Side-chain substitutions in a minibinder against ubiquinone biosynthesis O-methyltransferase

The target was the ubiquinone biosynthesis O-methyltransferase from Mycobacteriales, with the sequence: MLEDLGVGAGWNCLEVGAGVGSLVEWMAGRGASVLAVDIDTRFIEPLASDRVEIRRVDIRSDDLPASQFDLVHARLVLEHLAERRQIVRRLVDTLRPGGWLMIEDYDWSSFGFDGTNPQLDRAAEAIIAFMQQAGYDPGYGRRVFDDLTAAGLTDIRGDGRARIIDSHSPGFDFYRLTFESIRDAVVQAGLLAADDADAASAGLRTDVRLFTPMMVAAIGRRESR

The starting minibinder had the sequence: MTEEEREEIKEELQEAYEMSMHLIEIPDPGTDDEELKEEFDDALDLLEELLDKYLEELEEDDE

Predicted structure:
Amino acid sequence: MLEDLGVGAGWNCLEVGAGVGSLVEWMAGRGASVLAVDIDTRFIEPLASDRVEIRRVDIRSDDLPASQFDLVHARLVLEHLAERRQIVRRLVDTLRPGGWLMIEDYDWSSFGFDGTNPQLDRAAEAIIAFMQQAGYDPGYGRRVFDDLTAAGLTDIRGDGRARIIDSHSPGFDFYRLTFESIRDAVVQAGLLAADDADAASAGLRTDVRLFTPMMVAAIGRRESR
Amino acid sequence: MTEEEREEIKEELQEAYEMSMHLIEIPDPGTDDEELKEEFDDALDLLEELLDKYLEELEEDDE
Repeated sequence: MLEDLGVGAGWNCLEVGAGVGSLVEWMAGRGASVLAVDIDTRFIEPLASDRVEIRRVDIRSDDLPASQFDLVHARLVLEHLAERRQIVRRLVDTLRPGGWLMIEDYDWSSFGFDGTNPQLDRAAEAIIAFMQQAGYDPGYGRRVFDDLTAAGLTDIRGDGRARIIDSHSPGFDFYRLTFESIRDAVVQAGLLAADDADAASAGLRTDVRLFTPMMVAAIGRRESR
Repeated sequence: MTEEEREEIKEELQEAYEMSMHLIEIPDPGTDDEELKEEFDDALDLLEELLDKYLEELEEDDE
């Protein structure tokens, strides 16, 4: 998607919520100048270079440069921010005319197990409900296109990717440990009975298949004139 | 192991780590509650250690 746009030397790029910084490295490696912003910069500070400036910014409220970027990218940021529609409009304002905004966020409708363990199914449903109670939009990857349209962007398009993994896949331990980290909060929220949480933990130690949420990439262009 | 297989494993590990980060933030997104803040930091450290461990193991399998 981004390669087709010609990202490279002479481009000014903004990375919002840079997280582990993988796109920052890609953009800088192609010769772009990158401003990487996050409220917590600990993980991206090592990426600072002649091409990469790191800045601690709360995108909900802090000022950002107006009309300066050829590309603005945010990955796994808007789904968990209640202000997401307003933030999309603020990010569009940072684009130069003809610049691109790309949002990557999950559509959790694909998330779940293979239906062989009812306790895992209940836990998956409880996680979605827990996200919703916290103000996350678990379907934002499906809805972000409307926000791009409402912000006046054109040439809107997207793609999506998901994995089907099992208990022996390299990434599976992350999903299991995530559940262990949040399960007590989910129970405290009244979304999952404690016994069901125990059963789900036991189920995650068996041979099961998991359908990950879909990572949706949505892109749109600010009008040139 | 082929180079393509190695890169696919790295991508899967990074995607799983990102999903984990996305969810562990729910209970404690910058709270003033010291107990919840410590629980979040502990979970974050564990996930980072796990990612580093698997990425190192992937390099060690390289001939």

All structures and effects on binding described here are computed estimates, presumably reasonable but not measured.

In the first round, Leu50Lys replaced a leucine in the binder's second helix that lay against target Asp173 and Phe174. Binding under this substitution was predicted to be impaired, and the starting design was retained. The lysine kept both contacts and formed a salt bridge with Asp173, which perhaps did not repay the cost of partly burying a charge.

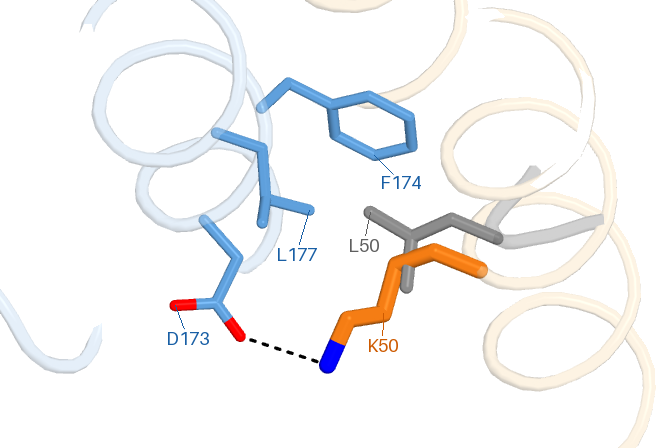
Leu50Lys, with the old side chain gray, the new one orange, and target Asp173, Phe174 and Leu177 blue. Only one of the repeated predictions is pictured each time, with dashes for its possible hydrogen bonds; a bond that most other predictions lack is treated as absent in the text.

Tyr17His altered a first-helix residue that touched target Val20 and Phe174. What it did, essentially, was leave predicted binding as it was, and it was not kept. The smaller ring reached only Phe174, suggesting that the Val20 contact mattered little.

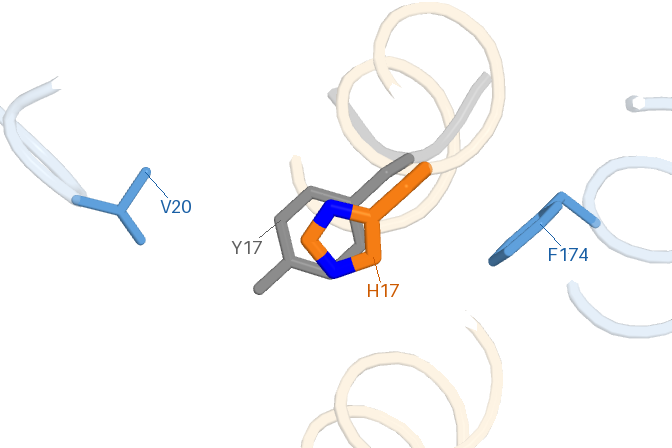
Tyr17His beside target Val20 and Phe174.

The third round tested Glu12Asp+Tyr54Lys. Binder Glu12 rested on target Arg163 and Pro170 and hydrogen-bonded to the Gly171 backbone, while binder Tyr54 hydrogen-bonded to target Asp173 and touched Phe174. Given this pair, predicted binding stayed level, and neither was retained. Asp12 and Lys54 formed salt bridges with target Arg163 and Asp173, respectively, possibly offsetting the lost packing and hydrogen bonds.

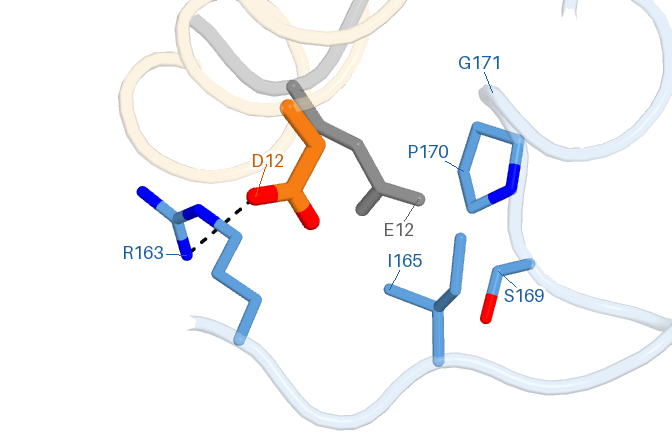
Glu12Asp near target Arg163, Pro170 and Gly171.

Glu12Asp+Pro27Phe combined the same aspartate with a change late in the first helix, where binder Pro27 met target Phe130, Ile182 and Ala185. The pair strengthened modelled binding, giving a new best design so far. Asp12 formed salt bridges with target Arg161 and Arg163, and Phe27 added target Ile127 and Val186 to the proline's contacts. Better filling of this hydrophobic patch is a plausible explanation, although neither substitution was tested alone.

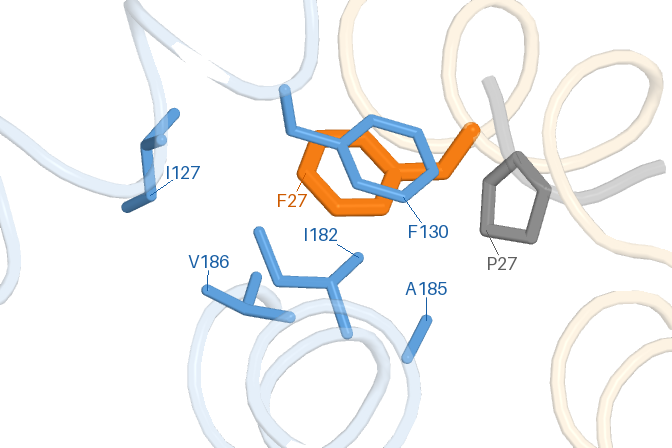
Pro27Phe among target Ile127, Phe130, Ile182, Ala185 and Val186.

Phe40His changed a second-helix ring that sat against target Ser181 and Ile182. The variant was predicted to associate less readily than the best design so far and was discarded. His40 made no persistent target contact, probably because the smaller, more polar ring was a poor partner for isoleucine.

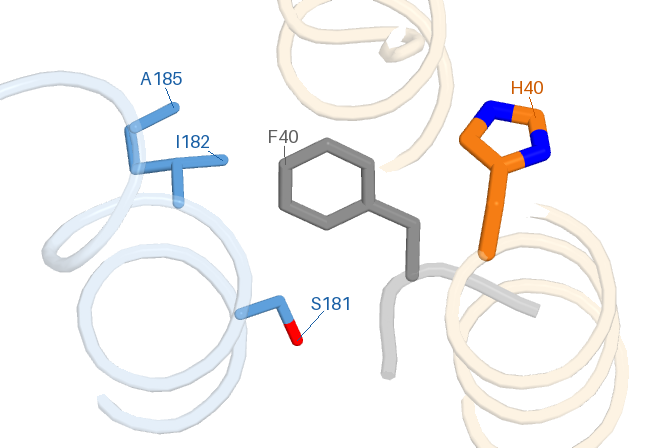
Phe40His with target Ser181, Ile182 and Ala185.

Leu13Asp+Leu36Phe involved both helices: binder Leu13 touched target Pro170, and binder Leu36 touched target Asp184 and Ala185. Predicted binding under this pair was severely impaired, and it was set aside. The binder could not be placed reliably, so no new contacts could be assigned. A carboxylate facing the nonpolar proline may have been costly, but the two effects were not separated.

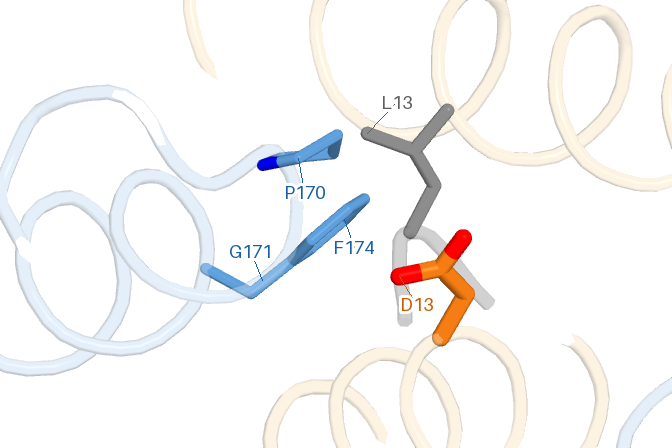
Leu13Asp near target Pro170, Gly171 and Phe174.

Next came Ala16Arg+Tyr54Glu. Binder Ala16, in the first helix, nestled against target Gly171, Phe174 and Tyr175, while binder Tyr54 engaged target Asp173 and Phe174. The pair's net effect was to leave computed binding much as it was, and it was not adopted. Arg16 hydrogen-bonded to target Tyr106 and contacted Phe174, Tyr175 and Thr212. These interactions may have balanced the repulsion of Arg16 by target Arg163 and of Glu54 by target Asp173.

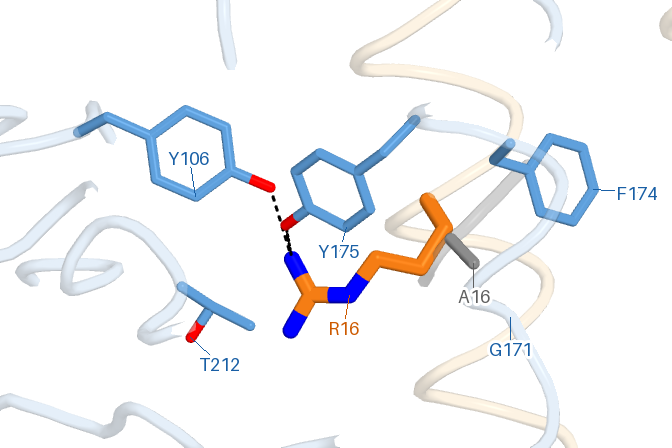
Ala16Arg among target Tyr106, Phe174, Tyr175 and Thr212.

The eighth round introduced Leu23Asp+Leu46Ile. Binder Leu23, in the first helix, was surrounded by target Trp108, Ile127, Met131, Thr178 and Ile182; Leu46, in the second, touched target Leu177. With these changes, predicted binding dropped sharply, and both leucines stayed. Ile46 preserved its contact, whereas Asp23 lost the leucine's packing and approached the like-charged target Glu79. Position 23 was therefore the likelier cause, though it was not isolated.

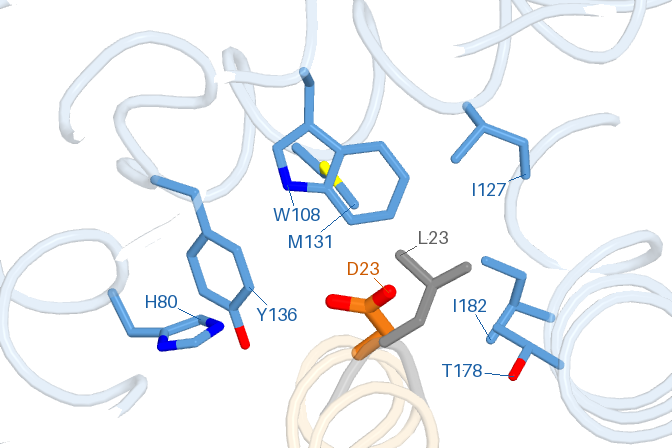
Leu23Asp among target Trp108, Ile127, Met131, Thr178 and Ile182.

Ala16Gly+Glu25Phe removed the methyl group facing target Gly171, Phe174 and Tyr175 and replaced a first-helix glutamate that lacked a stable target partner. These substitutions left modelled binding about the same and were not carried forward. Gly16 only grazed the two aromatic residues, and Phe25 scarcely reached target His80, so any losses and gains were presumably small or offsetting.

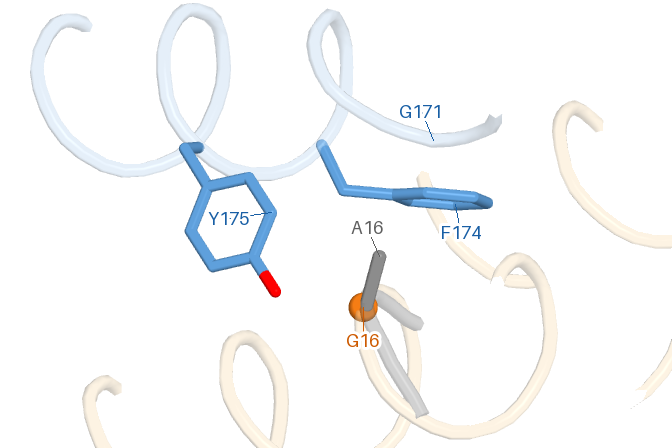
Ala16Gly beside target Gly171, Phe174 and Tyr175.

Ile24Asp+Ile26Met exchanged two first-helix isoleucines. Binder Ile24 brushed target Thr178, Ser181 and Ile182, and binder Ile26 leaned on target His80, Met131 and Tyr136. The variant was expected to associate far less readily than the best design so far and was rejected. Asp24 held no lasting contact, Met26 kept Met131 and Tyr136, and the binder shifted, losing contacts with target Pro170, Arg161 and Gly171. Charge beside the hydrophobic patch may have displaced it, although the methionine could have contributed.

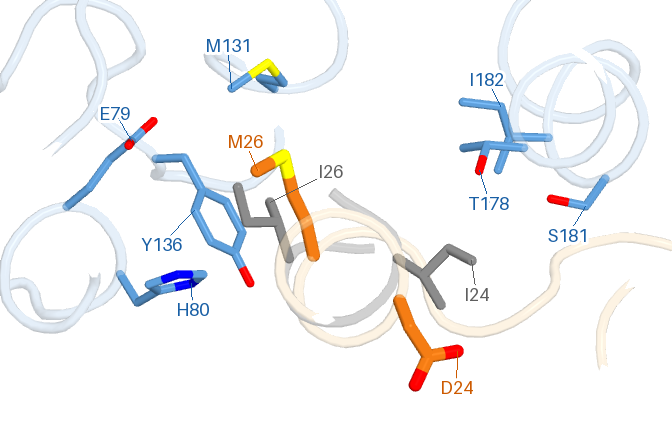
Ile24Asp+Ile26Met with target His80, Met131, Tyr136, Thr178, Ser181 and Ile182.

Ile24Val shortened the same side chain that skimmed target Thr178, Ser181 and Ile182. Binding under this substitution was predicted to be weaker, so isoleucine remained. Valine made similar light contacts, but elsewhere binder Phe27, Asp33 and Leu36 lost interactions with target Ile127, Gln188 and Asp184, respectively. Ile24 may thus have helped to position other interface residues.

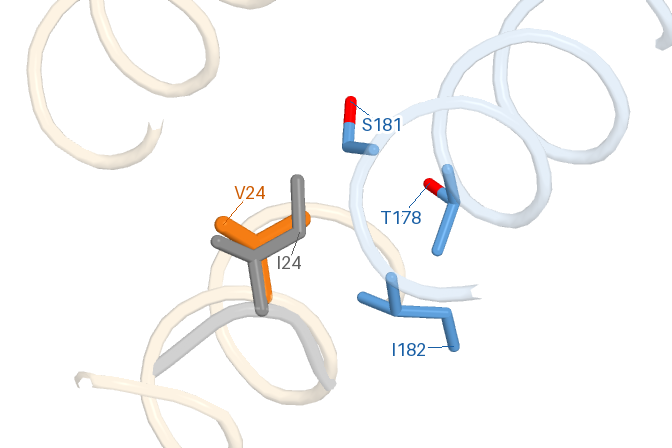
Ile24Val near target Thr178, Ser181 and Ile182.

Thr31Leu fell in the binder's loop, where threonine lightly touched target Phe130 and Ala185. What it did was reduce predicted binding, and it was dropped. Leucine settled against Ala185, but binder His22 lost its hydrogen bond and packing with target His80. The local contacts did not explain the decline.

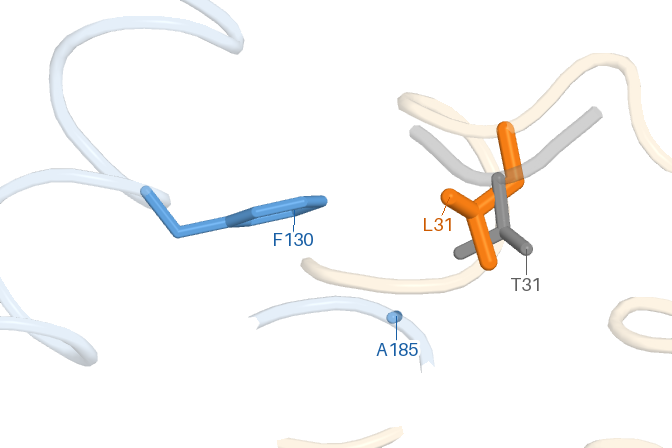
Thr31Leu beside target Phe130 and Ala185.

Pro29Asn replaced a proline at the end of the first helix that had no consistent target contact. Given this change, predicted binding rose, and the variant became the best design so far. Asn29 likewise found no steady partner. Binder Glu15 gained a salt bridge with target Arg163 and binder Ile24 closed onto target Thr178, while other interactions, including the hydrogen bond to target His80, disappeared. The benefit was probably indirect, perhaps arising from a less constrained backbone.

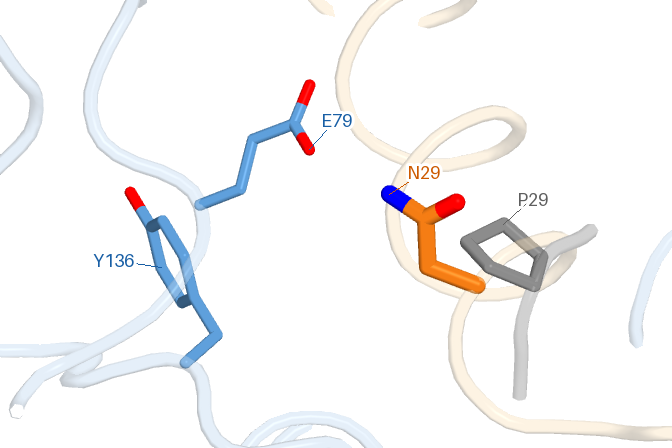
Pro29Asn with target Glu79 and Tyr136.

Ile26Val trimmed a binder side chain that now rested on target Met131 and Tyr136. The substitution left modelled binding essentially unchanged and was not taken up. Valine maintained both contacts, suggesting that the extra carbon was dispensable here.

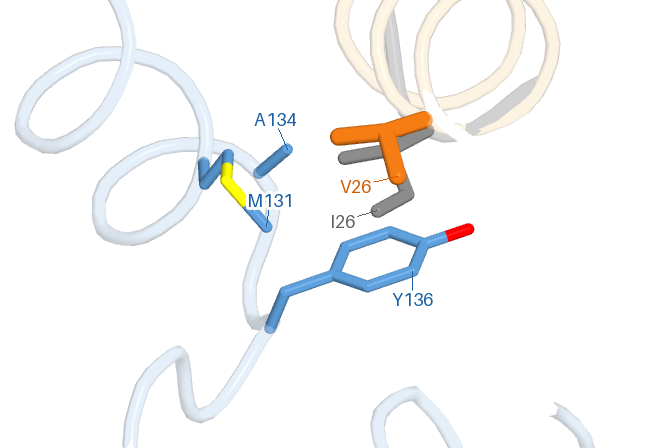
Ile26Val beside target Met131, Ala134 and Tyr136.

Leu36Phe+Leu51Pro altered two second-helix leucines, the former touching target Asp184 and Ala185 and the latter target Phe174. The variant was predicted to associate less readily than the best design so far and was not kept. Both positions retained their partners, and Phe36 also reached target Gln188, which lost its hydrogen bond to binder Asp33. Proline may have strained the helix, but Phe36 appeared only in unfavorable pairs and could share responsibility.

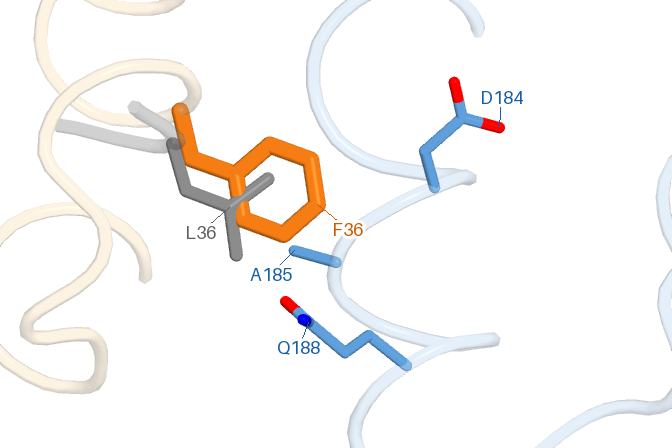
Leu36Phe near target Asp184, Ala185 and Gln188.

The best design overall carried Glu12Asp+Pro27Phe+Pro29Asn and was predicted to bind far better than the starting design, with a confidently modelled interface. Its sequence was: MTEEEREEIKEDLQEAYEMSMHLIEIFDNGTDDEELKEEFDDALDLLEELLDKYLEELEEDDE

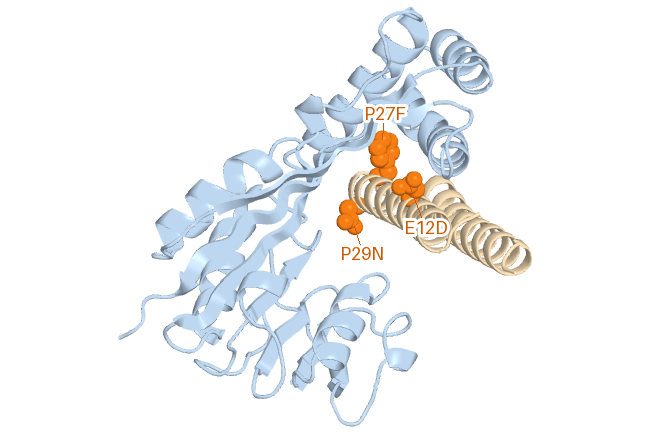
The final complex, with the target pale blue, the binder pale orange, and the side chains changed by Glu12Asp+Pro27Phe+Pro29Asn as orange spheres.

Taken together, the predictions favored hydrophobic binder residues against the target surface around Trp108, Ile127, Phe130, Met131 and Ile182: leucine at 23, isoleucine at 24, isoleucine or valine at 26, and phenylalanine at 27 and 40. They also favored keeping binder Leu13 and Leu50 against target Pro170 and Phe174, respectively. In the preferred design, acidic residues at binder positions 12, 15 and 18 met target arginines, with asparagine at 29 and threonine at 31. Binder positions 16, 17 and 54 appeared more tolerant. The predictions argued against lysine at 50, histidine at 40, valine at 24 and leucine at 31 and, from paired substitutions only, against aspartate at 13, 23 or 24, phenylalanine at 36 and proline at 51.